# Interface mutations in a minibinder against an Rrf2 family transcriptional regulator

The starting design was a 73-residue minibinder with two helices and a loop at each end. It had no reliably predicted placement on its target, a bacterial Rrf2 family transcriptional regulator. All structures and binding outcomes here were computed rather than measured.

Target sequence: MLRISDAASIGMHAMIYMAAWPGRLLATAEVAEALHVSEAHLSKVLQRLHRVGLVEAVRGPKGGFRLTVAPEECTLLRVFESIEGPLVESTCLLGLPKCDASDCCFGGVLAQVNRIVHEHLASTRLSDVSRIFGRVTGEKR

Starting binder sequence: GKFFPADFKGMTLEELIEYFKDEIKDLEEMLKEAKKNGASKGAQKHLQLALDIAKSAYDKLEEAYKILKIANN

The two are predicted to dock like this:
């Protein structure tokens, strides 16, 4: 089933948070506290983002993670797909081997929802959302 | 509401979330009533499929909305 998992949600929130301070090395504990997620779960997601090249990791007691991408050049869709794979509308979302028109009988509702979500994620850059963190803190970006 | 209007064009994420929230409630009531009244297996399966679809749509929309609205506190 094509859903936004906890891992994808955490990954997108982490990238958005880090995009508010591009170039800064952020400790995993700091990000976990800001996002209200377990440090262990966040660490796994950050390692995944590191593997796909969206963040870099720095080892050691003053280590952490930072973005490798410009926030204005990275969409939420890119982050989602790096974790979950392609967000597509073309398959039967009920998992049937042959789609016996069950979703088609309902007017293609899941395909329409996937298209709408895809459009929103593809048109939203990290910089578009991270401005809100800067505005809340009173800092300009 | 109607089962899944054919065109969601122009609706916001908030409007879609509310639409599917209401559809889930209606479908749960209809399925409960269908089981109570001994509706055919086909009728119950149809309602269950509609309910599963509505829940999947709601979950996806809700998660996308949360990500896009994280600065709303």
């Amino acid at each position: 089933m094509l859903r936004i998992s906890d891992a994808a949600s955490i990954g997108m929130h982490a990238m958005i948070y880090m995009a508010a301070w591009p170039g800064r090395l952020l400790a995993t504990a700091e990000v976990a506290e800001a996002l209200h997620v377990s440090e262990a779960h966040l660490s796994k997601v950050l390692q995944r983002l590191h593997r796909v090249g969206l963040v870099e990791a720095v080892r050691g007691p003053k280590g952490g993670f930072r973005l490798t991408v410009a926030p204005e050049e990275c969409t939420l869709l890119r982050v989602f797909e790096s974790i979950e794979g392609p967000l597509v509308e073309s398959t039967c979302l009920l998992g049937l081997p042959k789609c016996d028109a069950s979703d088609c009988c309902f007017g293609g509702v899941l395909a329409q929802v996937n298209r709408i979500v895809h459009e929103h994620l593809a048109s939203t850059r990290l910089s578009d959302v991270s401005r809100i963190f800067g505005r809340v803190t009173g800092e300009k970006r | 509401g109607k089962f899944f209007p054919a065109d969601f064009k122009g609706m916001t994420l908030e409007e879609l979330i509310e639409y599917f929230k209401d559809e889930i409630k209606d479908l749960e009531e209809m399925l409960k009533e269908a089981k109570k009244n001994g509706a055919s297996k086909g009728a119950q399966k149809h309602l269950q499929l509609a309910l599963d679809i509505a829940k999947s749509a709601y979950d996806k929309l809700e998660e996308a909305y949360k990500i896009l609205k994280i600065a709303n506190n």

Each mutant was made from, and compared with, the best design up to that point, called the baseline. Residues belong to the binder unless marked as the target's.

## The N-terminal loop and helix 2

Predicted affinity declined with A6V in the N-terminal loop and I53E in helix 2. Neither the start nor the mutant could be placed with confidence, so no contacts explained the result. Both mutations were discarded.

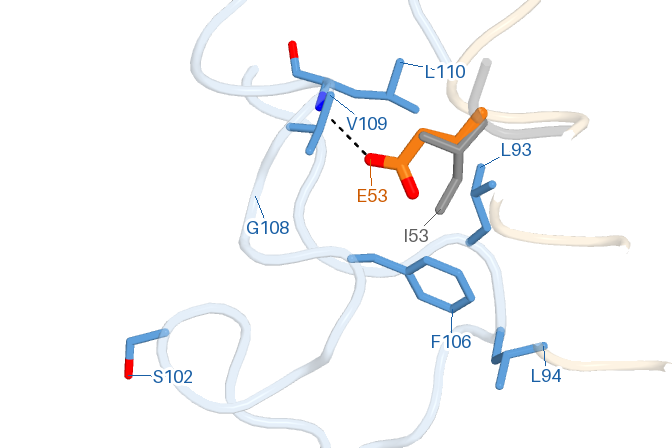
I53E near target L93, L94, F106 and L110, with the old side chain in gray, the new one in orange and target residues in blue. Here and below, any dashes link polar atoms that lie close in one sampled model; the text follows the consensus of the predictions, so the two can differ.

In this binder, K9D in the loop and A64T in helix 2 boosted predicted binding. A defined complex emerged, with D9 forming a salt bridge to target R115 and T64 grazing target I4, V117, H120 and L121. The charge reversal may have turned repulsion into attraction, although its effect was not isolated. This mutant became the baseline.

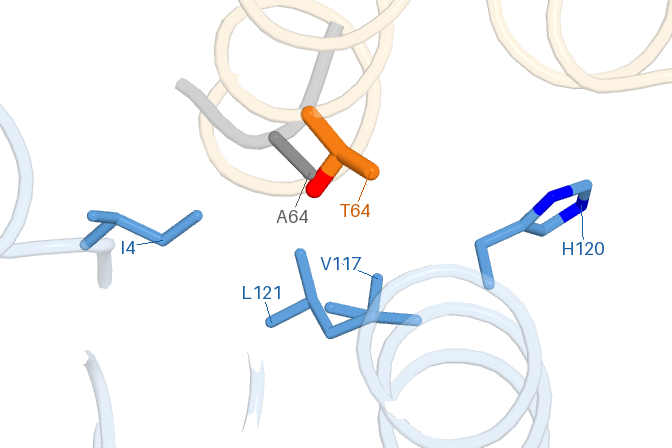
A64T with target I4, V117, H120 and L121.

Following L49F and T64K, both in helix 2, modelled binding was greatly reduced. L49 had rested against target L93 and F106, but the mutant had no dependable placement. Lysine may have been too long and charged for the mostly nonpolar surroundings of T64, or phenylalanine too bulky at position 49. Neither was kept.

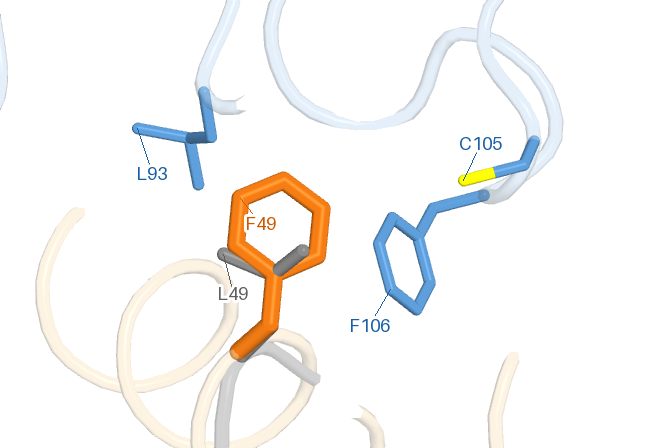
L49F with target L93, C105 and F106, the mutant superimposed on the earlier design's pose.

The binder bearing K60F in helix 2 and I70F in the C-terminal loop was predicted to engage the target far more tightly than the baseline. K60 had lain against target M1, L2, R3 and V113 and hydrogen-bonded to target N114, whereas F60 packed against target L2, R3, I4 and V117. F70 kept the isoleucine's contact with target H13 and added target F133. Elsewhere, F3 reached target F106 and I53 reached target L94. Burial of nonpolar surface by the two rings probably outweighed the lost hydrogen bond. Both were carried forward.

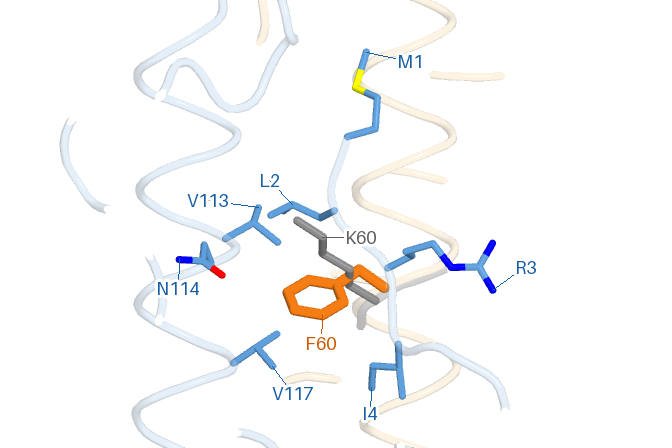
K60F with target L2, R3, I4, N114 and V117.

## The terminal loops and the helical face

For the loop mutations K2P and F8L, predicted binding was essentially flat. Position 2 made no lasting target contact with either side chain. F8 had touched target V109 and Q112, and L8 retained only the latter, suggesting that the ring's contact with target V109 mattered little. The baseline was retained.

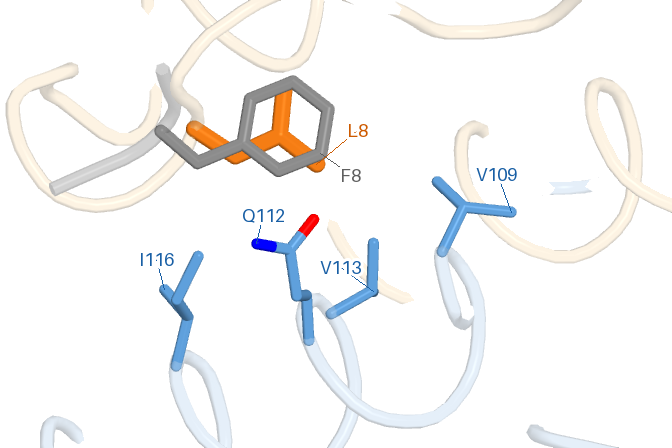
F8L with target V109, Q112, V113 and I116.

Computed affinity fell sharply with F20V in helix 1 and E63S in helix 2. F20 had covered target V109 and V113, while E63 had met target I4 and hydrogen-bonded to target S9. The mutant could not be placed reliably, perhaps because the shorter side chains no longer reached these partners. It was set aside.

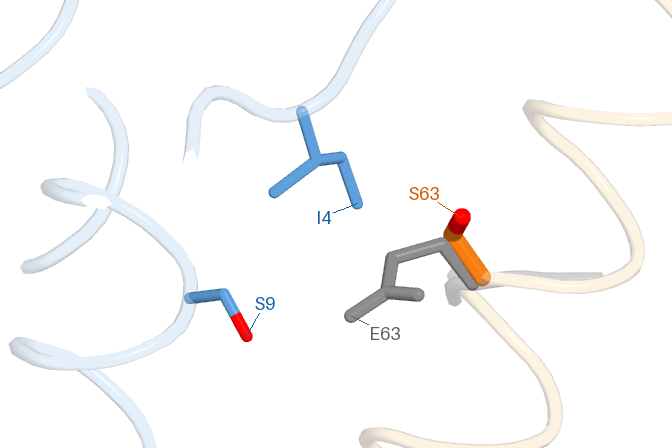
E63S with target I4 and S9, the mutant superimposed on the earlier design's pose.

In helix 2, F60A and I67E greatly reduced predicted binding. F60 had contacted the target's N-terminal residues and V117, and I67 had leaned on target M12 and H13. No well-defined complex remained. Removing a large ring and introducing a charge beside a methionine could each have disrupted nonpolar packing. Neither mutation was adopted.

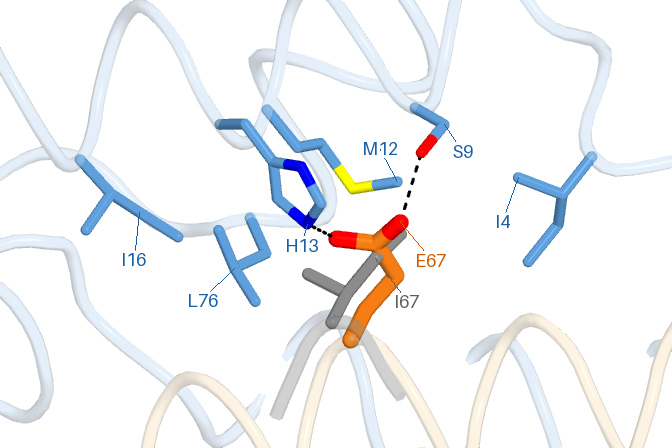
I67E with target I4, M12, H13 and I16.

Following F4M and F70L, one in each terminal loop, modelled binding was much weaker. M4 still met target F106 and V109, while L70 kept target F133 but exchanged target H13 for I16. The backbones of A6 and F8 gained hydrogen bonds to target Q112, and I53 lost target L94. Flat rings may have fitted these surfaces better than flexible or branched chains. The baseline stood.

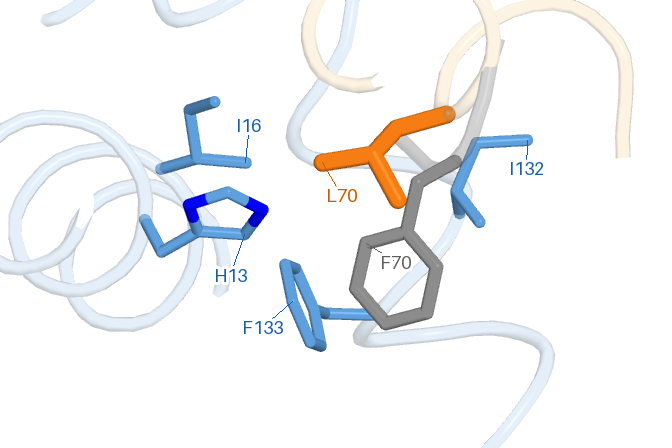
F70L with target H13, I16, I132 and F133.

The binder bearing F4I and E63I was expected to hold the target far less tightly. Isoleucine at position 4 preserved the contacts with target F106 and V109. I63 stayed against target I4 but could not make glutamate's hydrogen bond to target S9. That loss or a poorer fit at position 4 may have contributed, although the contacts changed little for so large a decline. The pair was dropped.

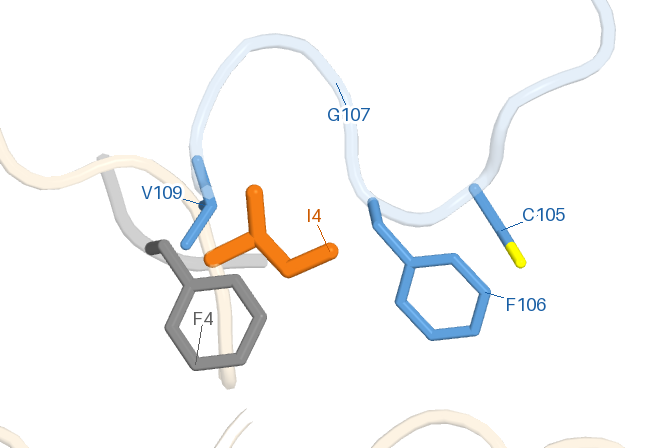
F4I with target C105, F106, G107 and V109.

For P5K and A71L, in opposite terminal loops, predicted binding was up. Neither P5 nor K5 touched the target consistently. A71 had only brushed target V129, whereas L71 formed a backbone hydrogen bond to target H13. The backbones of A6 and F8 bonded to target Q112, and F70 gained target Y17, although I67 lost target H13. Because the new bonds used the binder's backbone, the benefit may have come from repositioned loops. This mutant became the baseline.

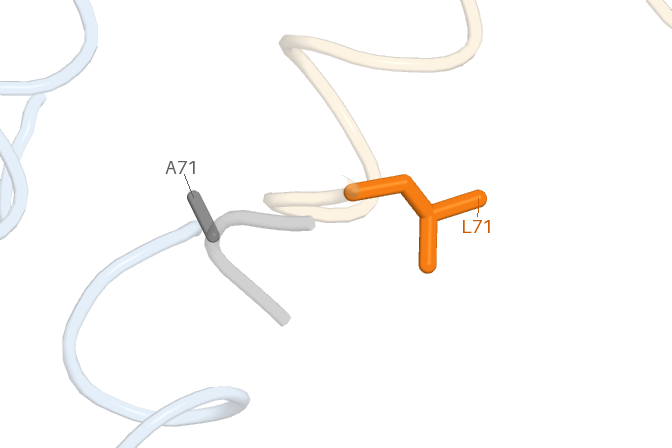
A71L, with the old binder superimposed on the new pose and no target residue near enough to be drawn.

Predicted affinity stayed about level with F8L in the loop and S56Q in helix 2. L8 again lost target V109 but kept its packing and backbone hydrogen bond with target Q112. S56 had contacted target M1, whereas Q56 skimmed target L2 and L110. New contacts from H46 to target C105 and from E63 to the backbone of target I4 brought no evident net benefit, and the baseline was unchanged.

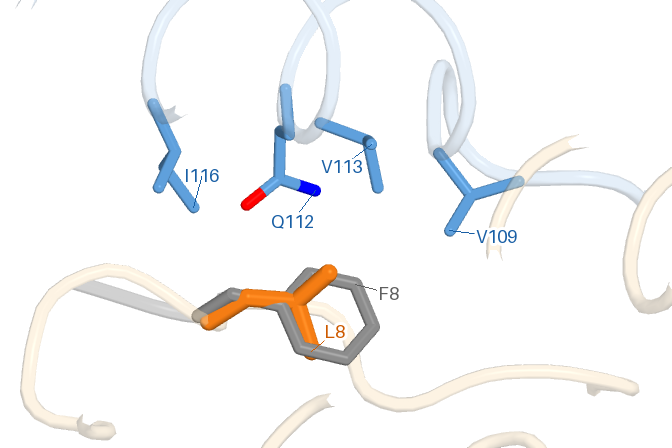
F8L beside target V109, Q112, V113 and I116.

In the N-terminal loop, F4L and F8M greatly reduced modelled binding. L4 only grazed target F106 and V109, against which F4 had packed. M8 still touched target V109 and Q112, but both backbone bonds to target Q112 disappeared. At the other end, F70 lost target Y17 and L71 lost its bond to target H13. Since position 8 had tolerated leucine, losing the F4 ring was the likelier cause, though this was not isolated. Both mutations were discarded.

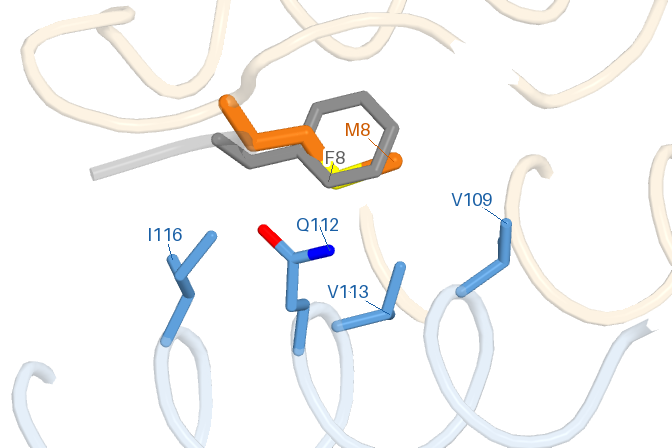
F8M with target V109, Q112, V113 and I116.

## Helix 2 and its flanking contacts

Following L49F and E63R, computed binding was sharply reduced. F49 contacted target F106, as leucine had. R63 stayed against target I4, adding a hydrogen bond to its backbone and a salt bridge to target D6. However, F70 lost target Y17 and L71 lost its bond to target H13, suggesting that the larger side chains shifted the binder at the expense of its C-terminal loop. Neither was kept.

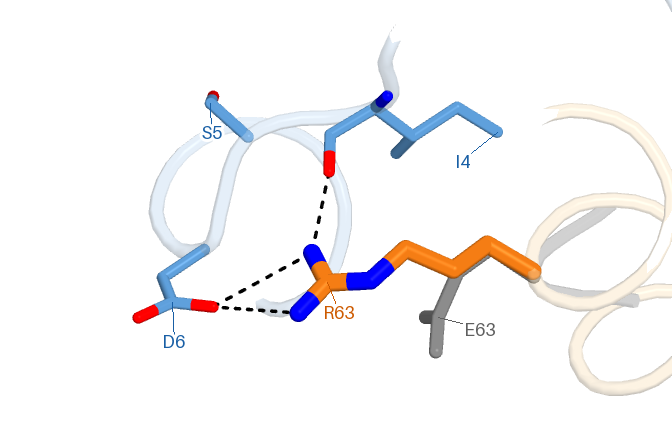
E63R with target I4, S5 and D6.

The binder bearing I53M and L61F in helix 2 was predicted to engage the target less tightly. M53 retained target L94, F106 and L110, and F61 extended beyond target V113 to I116 and V117. H46 gained target C105, E63 bonded to the backbone of target I4, and F60 gained target V113 while F20 lost it. The added contacts did not explain the decline, although crowding near target V113 was possible. The baseline stood.

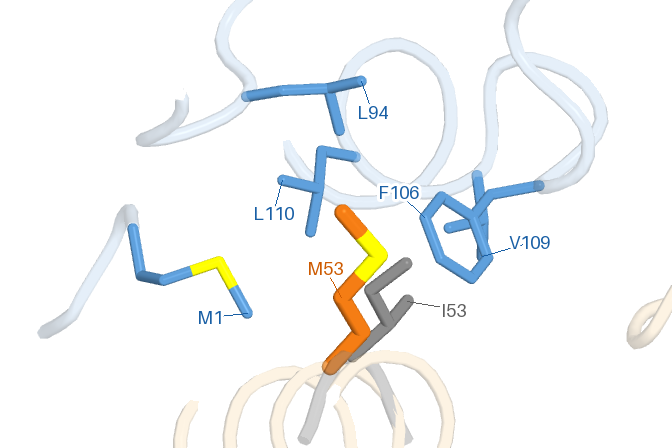
I53M with target L94, F106, V109 and L110.

For L13N in helix 1 and F70Y in the C-terminal loop, predicted binding was far down. N13 replaced leucine's packing against target H120 with a hydrogen bond. F70 had nestled among target H13, I16, Y17, V129 and F133, whereas Y70 reached only target V129 and I132. I67 moved from target I4 to H13, L71 traded its bond to target H13 for contact with target V129, and A57 lost target V113. The added hydroxyl may have suited this largely nonpolar pocket poorly, though L13N could also have contributed. The mutant was set aside.

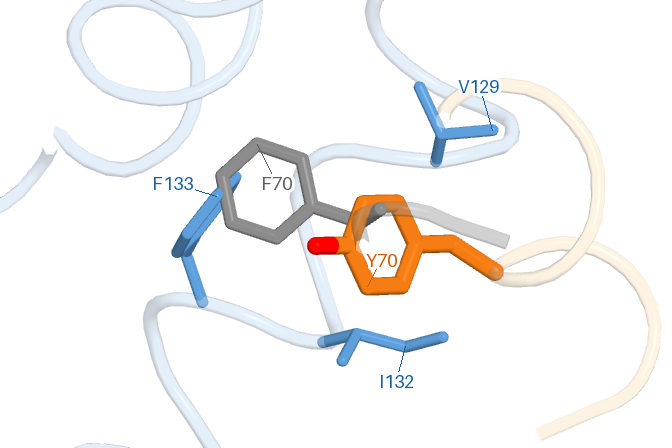
F70Y with target V129, I132 and F133, the old binder superimposed on the new pose.

Modelled affinity dropped steeply with T64F and L68G in helix 2. T64 had contacted target V117, and F64 added target I4, M12, F80 and L121. L68 had covered target H120 and T124, whereas G68 merely brushed target V129. I53 shifted from target L94 to L93, A57 lost target V113, and F60 lost target I4. The ring may have displaced the helix, while glycine removed packing and may have destabilized it. Neither was adopted.

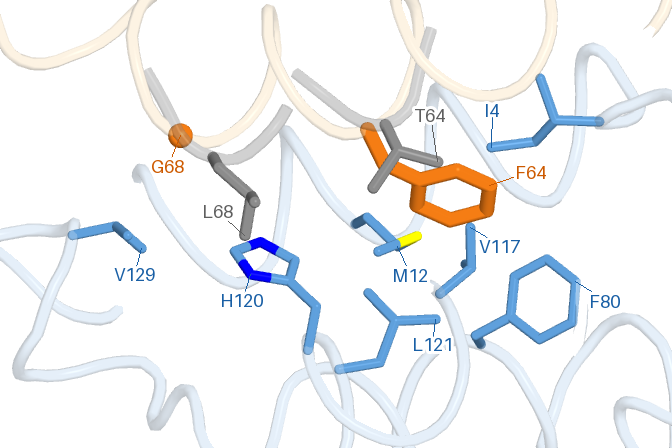
T64F and L68G with target I4, M12, F80, V117, H120, L121 and V129.

In this binder, L13I and F60K reduced predicted binding. I13 touched target H120 more lightly than leucine had. K60 hydrogen-bonded to target N114 and the backbone of target L2, and lay against target L2, R3 and V113. It lacked the ring's contacts with target I4 and V117, and I53 lost target L94. The polar bonds apparently did not compensate for the lost packing, and the baseline was retained.

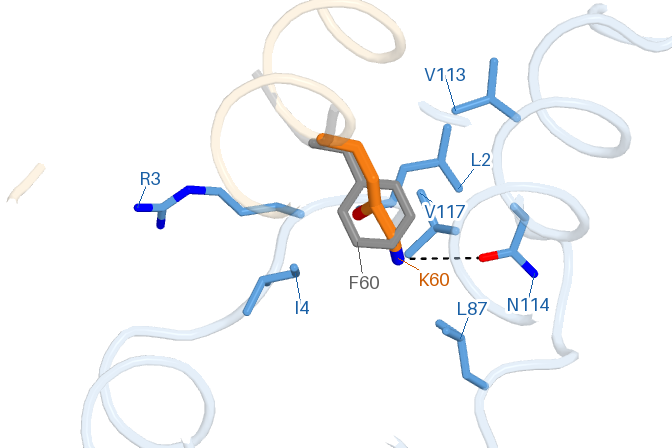
F60K with target L2, R3, I4, V113, N114 and V117.

## The whole interface

The best design carried P5K, K9D, K60F, A64T, I70F and A71L. It had a confidently modelled interface and was predicted to bind far better than the start.

Final binder sequence: GKFFKADFDGMTLEELIEYFKDEIKDLEEMLKEAKKNGASKGAQKHLQLALDIAKSAYDFLEETYKILKFLNN

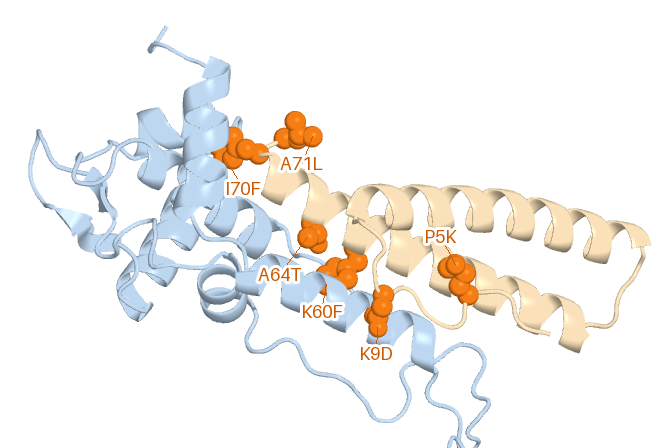
The final complex, with the target in pale blue, the binder in pale orange and side chains that differ from the start as orange spheres.

Because mutations came in pairs, preferences at single positions remained inferences. The predictions favored a broad nonpolar face with phenylalanine at three sites: F4 on target F106 and V109, F60 between the target's N-terminus and V117, and F70 among target H13, I16, Y17, V129 and F133. F20 and the aliphatic L13, L49, I53, L61, I67 and L68 supplied the surrounding packing. The favored polar features were aspartate at position 9 opposite target R115, glutamate at 63, a compact threonine at 64, and loop backbones able to bond to target Q112 and H13.

Positions 2, 8 and 56 tolerated some variation. The predictions argued against replacing the three key rings, shortening F20 or L68, putting charge at 53, 64 or 67, and adding bulk at 49, 61 or 64. They generally favored preserving the nonpolar fit over gaining a hydrogen bond or salt bridge at its expense.